The target is COMM domain-containing protein 3 from Clastoptera arizonana, or possibly one domain of it. The site is a mostly helical surface where charged and polar side chains surround a few hydrophobic ones. The binder is an antibody Fv with chains VH and VL, each numbered sequentially.

Target sequence: MQLSPQVGIGLKRLTNQNLISDDTFKQILQTSSIILKNPESSLDKNLNHLCGSKGDIVKESFASLLTLFVESARHDLDSITFSSFLESYSTNSSRISNIVKVYNHFKDSFQQSLKHIGTFFPQIINVHWRLDKLL

Starting design: VH: QVQLQQSGAELVKPGASVKLSCKASGYNFTNAYIYWVKQRPGQGLEWIGEISFDDGDTNFNEKFKSKATLTVDKSSSTAYMQLSSLTSEDSAVYYCTRSWFSSYWGQGTLVTVSA VL: DIQMTQSPASLSVSVGETVTITCRASENVGREVAWYQQKQGKSPQLLVYAGFILDDGVPSRFSGSGSGTQYSLKINSLQSEDFGSYYCQHDYKEEITFGGGTKLEIK

The two are predicted to dock like this:
């Protein structure tokens, strides 16, 4: 599994307490959970709910996290592999643990949704393209 | 670290107005919002509304739209809530908080409306 | 409008017991709940967000669950510091709605 350098920067920022406060991290994680639970929900609406029209660091971190979840689910990463991959970007074990909890909680249902979305919306599964649009 | 310091207790008469403050300090990397919550004695929590420090944009619980006015002062990092036409129903503790799901709450401001 | 019905309104229990508090939304809108603890005379403190994720420093005896319209907070092996009031919180269409609260009392 390979992620773009921009995604890596976003993951580093997401787990940096000096850039993303604990409250903002929780909002990013909550918003990601909503998307994983209902992939058909509006990405733009959830992003605006999270940070409005400003907040480039927040938007980039959220987009990077969502890309991580999508690519990891597509590659069927187990919990240990997912955690090890995320640890290559950060030493913030508390935030890593919570990101892993969300992945594990939604992985199976999200994988089923990705198959369903690919059937009805063939290009939607390319989340990397959507991240470029949001950034 | 984010800290929210609220103004002191208020004792006011019915029909008056009161202006409460919430001073935000600490680390801020996002569009900062301040959310206001009401709690009557022995009662639950009610969301009043929110305001953006960035542009002053507001969103209200419809129940409070005519009761509360929200403003911010960016230079002092202070949010304000003015409550108008006070009645005994407005006697409560009022909290400010930073986000939708927040670990950071102000200490609360007690407002007592008494004839 | 989304109504949040929280039950029970109050509960008397002993240390070491297991407690379940429920919160029901009037509609299923695909959102999750947060849970707060409020001790007497203190500000609310976040326990759970995203329906199931414990806030930092919250003991593992707390757990959140639920889907659709029904959400639960479970406290296993209740400790003396767990007494107080508990609130669920839901958001929908940029509105925040709290449950009515549950007062958890000793005995």
């Amino acid at each position: 599994m390979q992620l773009s350098p921009q995604v890596g920067i976003g993951l580093k920022r997401l787990t940096n307490q000096n850039l993303i406060s604990d409250d903002t991290f929780k909002q990013i994680l909550q918003t990601s959970s909503i998307i994983l639970k209902n992939p058909e929900s509006s990405l733009d609406k959830n992003l605006n709910h999270l940070c409005g029209s400003k907040g480039d660091i927040v938007k980039e971190s959220f987009a990077s996290l969502l890309t991580l979840f999508v690519e990891s689910a597509r590659h069927d990463l187990d919990s240990i592999t997912f955690s090890s991959f995320l640890e290559s970007y950060s030493t913030n074990s508390s935030r890593i643990s919570n990101i892993v909890k969300v992945y594990n909680h939604f992985k199976d249902s999200f994988q089923q949704s990705l198959k369903h979305i690919g059937t009805f919306f063939p290009q939607i599964i390319n989340v990397h393209w959507r991240l470029d649009k949001l950034l | 670290q984010v800290q929210l310091q609220q103004s002191g207790a208020e004792l006011v008469k019915p029909g008056a107005s009161v202006k409460l403050s919430c001073k935000a300090s600490g680390y801020n990397f996002t569009n900062a919002y301040i959310y206001w919550v009401k709690q009557r004695p022995g009662q639950g929590l009610e969301w009043i509304g929110e305001i953006s420090f960035d542009d002053g944009d507001t969103n209200f619980n419809e129940k409070f739209k005519s009761k509360a006015t929200l403003t911010v002062d960016k230079s002092s990092s202070t949010a304000y809530m003015q409550l108008s036409s006070l009645t005994s129903e407005d006697s409560a503790v009022y909290y400010c908080t930073r986000s939708w799901f927040s670990s950071y709450w102000g200490q609360g401001t007690l407002v007592t409306v008494s004839a | 409008d989304i109504q949040m019905t929280q039950s029970p309104a109050s509960l008397s229990v002993s240390v070491g017991e297991t407690v379940t508090i429920t919160c029901r939304a009037s509609e299923n809108v695909g959102r999750e709940v947060a849970w707060y603890q409020q001790k007497q005379g203190k500000s609310p403190q976040l326990l759970v967000y995203a329906g199931f994720i414990l806030d930092d420093g919250v003991p593992s005896r707390f757990s959140g669950s639920g889907s659709g319209t029904q959400y639960s907070l479970k406290i296993n092996s209740l400790q003396s510091e767990d007494f107080g009031s508990y609130y669920c919180q839901h958001d929908y269409k940029e509105e925040i709605t709290f449950g009515g609260g549950t007062k958890l009392e000793i005995k």

All structures and outcomes here are computed, so every ranking reflects a modelled interface rather than an experiment. Binder residues are marked VH or VL, and all others belong to the target. The starting design is the first lead.

Problem: What happens when VH F29Y, VL Y49D and VL I53S are made together?

Solution: The variant ranks far worse and is discarded. In the lead, framework residue VL Y49 lies against K26 and L29, CDR-L2 residue VL I53 meets L29 and N98, and VH F29 has no steady contact. Small polar replacements plausibly uncover L29, but the variant cannot be placed reliably, so its contacts are unknown.

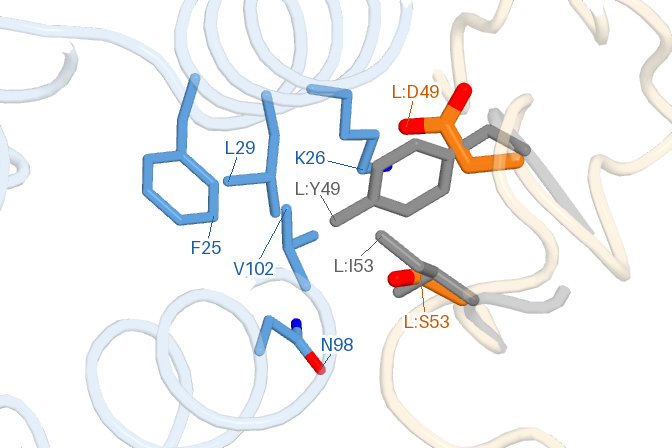
VL Y49D and I53S laid onto the earlier pose near K26, L29 and N98, with old side chains gray, new ones orange and target residues blue. In every panel, a dashed line is a polar contact in that particular model; some don't hold up in repeat predictions, and the text doesn't count them.

Problem: How does VH F101L with VL D91N compare?

Solution: The pair is predicted to stabilize the complex and becomes the current lead. In CDR-H3, the phenylalanine touches Q30, whereas leucine also reaches K26 and Q27, perhaps because it fits more easily between them. In CDR-L3, VL N91 keeps the hydrogen bond to H49 and adds close contact. Either mutation could be responsible.

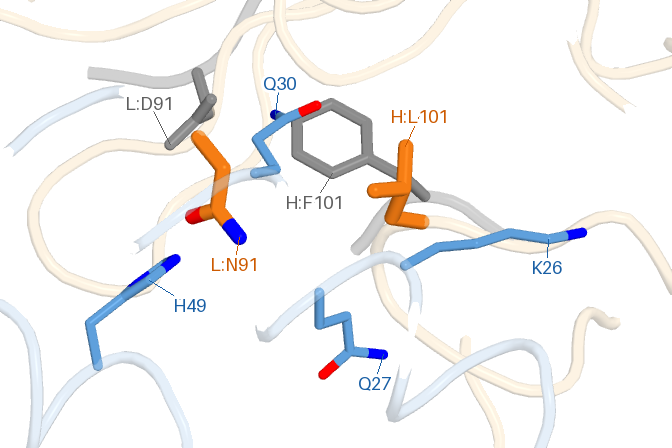
VH F101L and VL D91N with K26, Q27, Q30 and H49.

Problem: What follows from VH N31D, VH W100P and VL R31E?

Solution: This variant ranks better and takes over as the current lead. The pose shifts. In CDR-L1, VL residue 31 trades contacts with I34 and N46 for a salt bridge to K37 and a hydrogen bond to H105, while VL E32 loses its own bridge to K37. An acid probably suits this lysine-bearing patch better than arginine does. In CDR-H1, VH residue 31 goes from grazing K54 to hydrogen bonding with S21 and T24. Proline gives up the tryptophan's contacts with Q27 and H49.

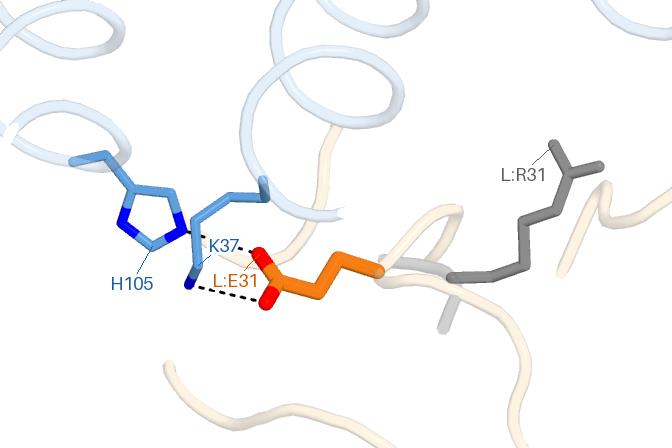
VL R31E near K37 and H105, with the old binder laid onto the new pose.

Problem: What do VH S103Q, VL E32Y and VL D56G do?

Solution: The ranking is about the same, so the lead stays. VL Y32 adds N46 to the glutamate's contacts with Q30 and I34, but VH Q103 loses the serine's hydrogen bond to K26. VL G56 removes both an unfavorable like-charge approach to D22 and a hydrogen bond to S94. Gains and losses may cancel.

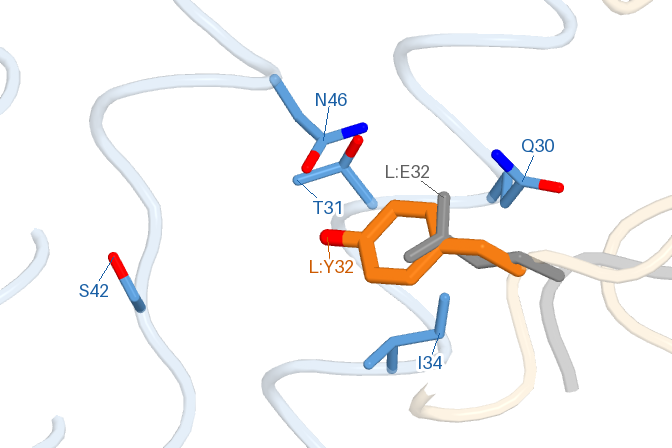
VL E32Y beside Q30, I34 and N46.

Problem: How do VH S99G, VL G30R and VL F52Y fare?

Solution: They make little difference and are not kept. VL Y52 retains the ring's contacts with K101, V102 and H105 and adds a hydrogen bond to S33. VH residue 99 loses only faint contacts with D23 and Q27, and VL R30 merely brushes I34 and S41.

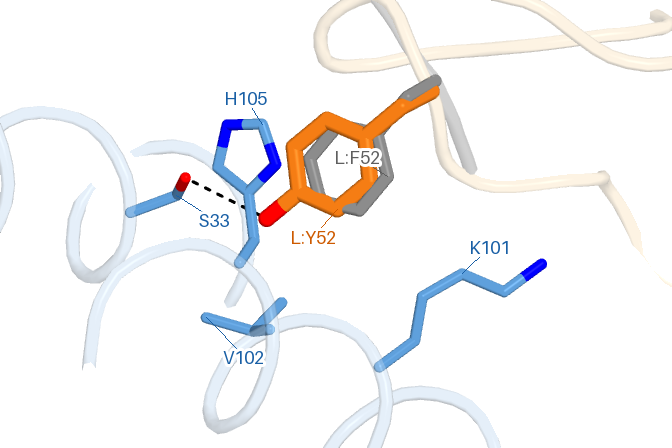
VL F52Y among S33, K101, V102 and H105.

Problem: What is the effect of VL G30L with VL N91S?

Solution: The variant is predicted to stabilize the complex and is adopted. Where glycine scarcely reaches I34, leucine rests against I34, N38 and S41. Serine loses the hydrogen bond that VL N91 makes to Q30 in the lead's pose. Added nonpolar contact is the likelier explanation, though neither mutation is tested alone.

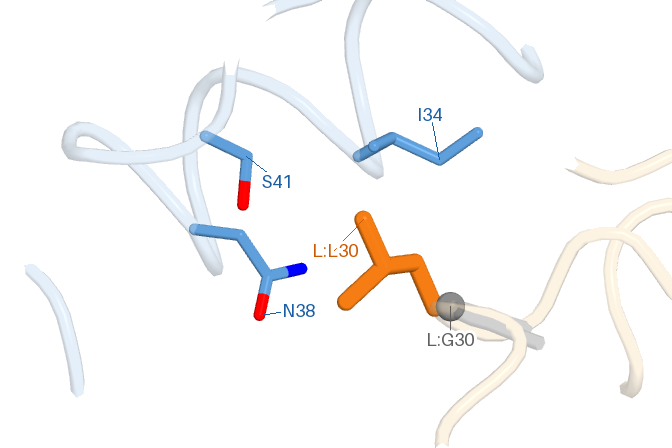
VL G30L with I34, N38 and S41.

Problem: Where do VH D31E and VH L101I leave the design?

Solution: It ranks about level, and the current lead is retained. Isoleucine reproduces leucine's contacts with K26, Q27 and Q30, including the backbone hydrogen bond to K26. VH E31 still bonds to S21 and T24 but brings its charge close to D23, and the salt bridge from VL E31 to K37 disappears.

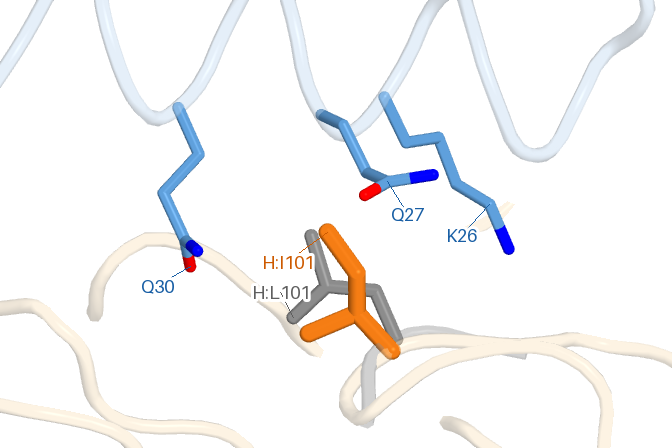
VH L101I against K26, Q27 and Q30.

Problem: What if VH D31E is paired with VL Y49R?

Solution: This pair is predicted to destabilize the complex and is dropped. Arginine keeps the tyrosine's contact with K26, forms a salt bridge to D23 and hydrogen bonds to Q30. However, the pose shifts, and VH residue 31 leaves S21 and T24 for K54. Since VH D31E is tolerated in the previous variant, suspicion falls on the arginine, whose charge may sit poorly beside K26.

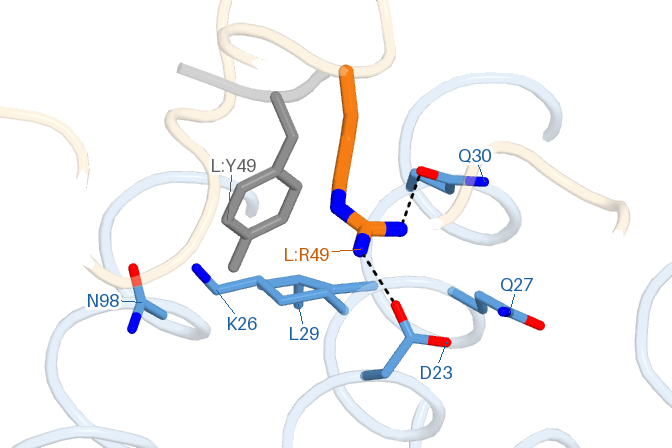
VL Y49R near D23, K26 and Q30.

Problem: How does VH L101Y with VL E94D rank?

Solution: There is no clear change, and neither is carried forward. Tyrosine makes the same contacts as leucine with K26, Q27 and Q30, suggesting room for several bulky shapes. In CDR-L3, the shorter VL D94 loses H49 and only skims K45.

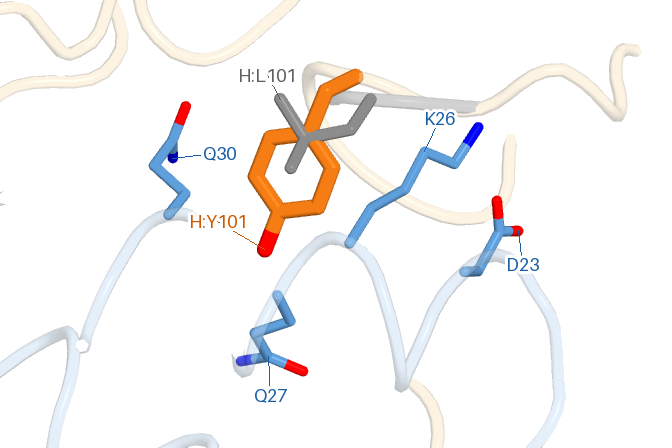
VH L101Y beside K26, Q27 and Q30.

Problem: What comes of VH A32Y, VL E32A and VL A50L?

Solution: The variant ranks better and becomes the current lead. VL residue 50 loses a backbone hydrogen bond to Q30, but leucine spans L29, Q30 and F106, plausibly covering hydrophobic surface that alanine cannot. VL A32 keeps Q30 while releasing I34 and N46. VH residue 32, previously out of contact, hydrogen bonds to S21. The pose also shifts, bringing VH R98 into a salt bridge with D23, so the credit cannot be assigned to one mutation.

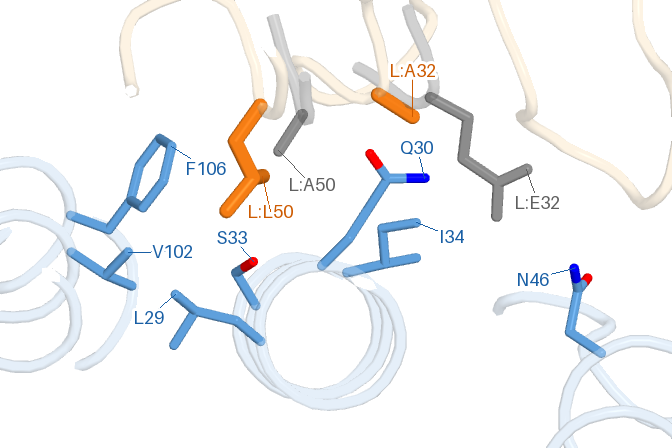
VL A50L and E32A with L29, Q30, I34, N46 and F106.

Problem: What results from VH D31G and VL D56G?

Solution: The ranking holds steady, and the lead is unchanged. VH D31 lies against K54 in the lead, and glycine leaves only a trace of that contact. VL G56 again sheds both the repulsion from D22 and the bond to S94. Neither aspartate appears essential in this pose.

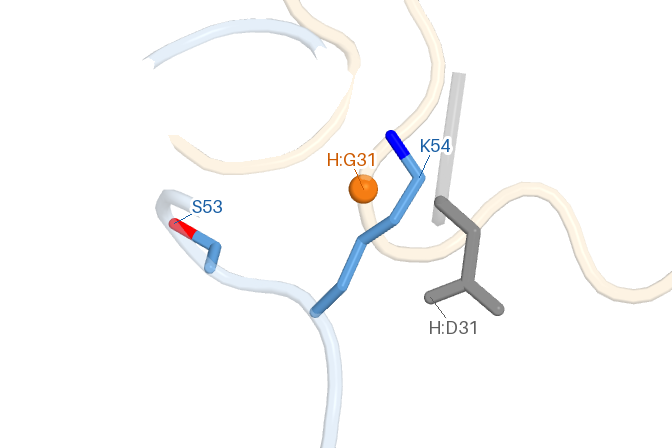
VH D31G near S53 and K54.

Problem: How do VH P100F, VL F52I and VL I53L compare?

Solution: They rank about even with the current lead, which stays. VH F100 firms up a faint contact with Q27. VL I52 keeps H105 but loses the ring's reach to K101 and F106, while VL L53 exchanges V102 for L29 and retains N98 and K101. Nonpolar contact seems redistributed rather than increased.

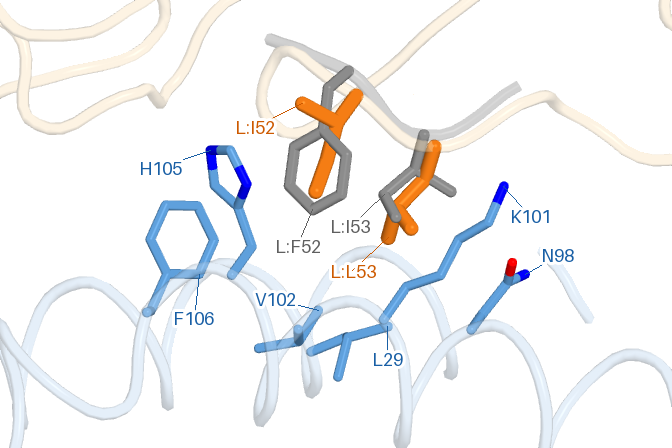
VL F52I and I53L among L29, N98, K101, V102, H105 and F106.

Problem: What do VH S102T and VL D55S change?

Solution: The outcome is essentially neutral, and they are set aside. Threonine preserves the serine's hydrogen bond to D23, as its hydroxyl allows. VL S55 loses the salt bridge to K26, and the contacts do not explain why this costs so little.

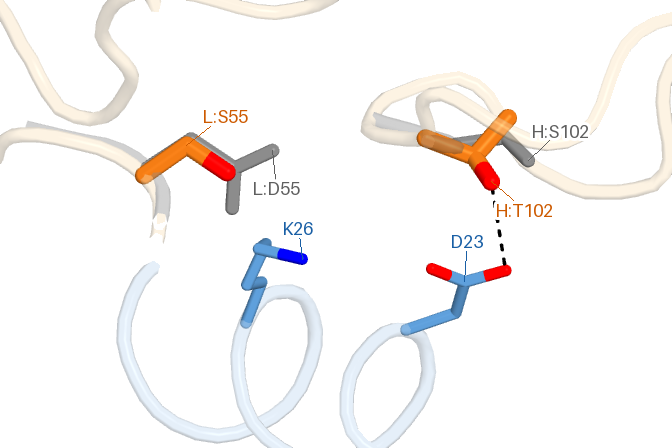
VH S102T and VL D55S with D23 and K26.

Problem: What happens with VH R98N, VL Y49S and VL I53Y?

Solution: The variant is predicted to destabilize the complex greatly and is rejected. VH N98 reduces the salt bridge with D23 to a hydrogen bond, and VL S49 no longer reaches K26. VL Y53 keeps N98 and K101, hydrogen bonding to the former, but loses V102. The pose shifts, and VH S102 lets go of D23. Weakening the hold on both D23 and K26 is a plausible cause.

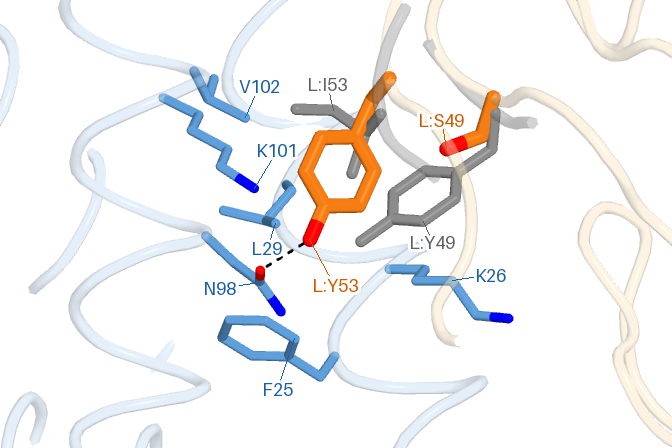
VL Y49S and I53Y near K26, N98, K101 and V102.

The best design overall ranks far better than the start and has a confidently predicted interface. It carries VH N31D, A32Y, W100P and F101L, with VL G30L, R31E, E32A, A50L and D91S.

Final design: VH: QVQLQQSGAELVKPGASVKLSCKASGYNFTDYYIYWVKQRPGQGLEWIGEISFDDGDTNFNEKFKSKATLTVDKSSSTAYMQLSSLTSEDSAVYYCTRSPLSSYWGQGTLVTVSA VL: DIQMTQSPASLSVSVGETVTITCRASENVLEAVAWYQQKQGKSPQLLVYLGFILDDGVPSRFSGSGSGTQYSLKINSLQSEDFGSYYCQHSYKEEITFGGGTKLEIK

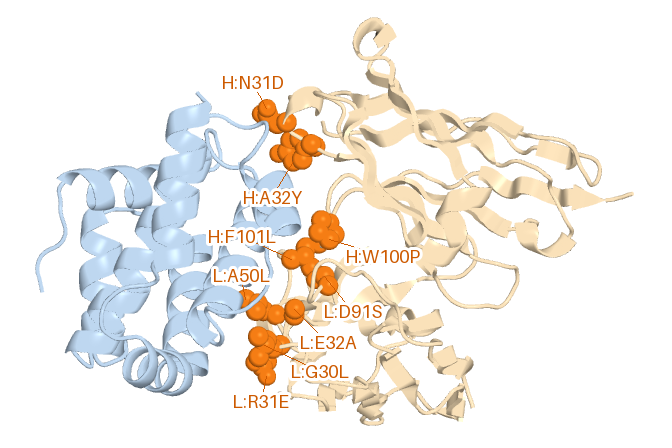
The final complex, with the target pale blue, the binder pale orange and side chains that differ from the start as orange spheres.

The predictions favor a binder that grips D23 and K26 while covering the nearby hydrophobic surface. For D23, that means arginine at VH 98 and a small hydroxyl side chain at VH 102. For K26, it means tyrosine at VL 49 and a bulky residue at VH 101, where leucine, isoleucine and tyrosine all appear to fit. Leucine at VL 50 and nonpolar residues at VL 52 and 53 suit the surface around L29, V102 and F106. Farther along, the favored designs have leucine at VL 30, an acid at VL 31 facing K37, and tyrosine at VH 32 reaching S21.

The main thing to avoid is replacing VL Y49 with a charged or small polar residue. Every such variant ranks worse, although each also carries other mutations. An extra hydrogen bond or salt bridge is no guarantee of a predicted gain, especially when it comes at the expense of existing contacts.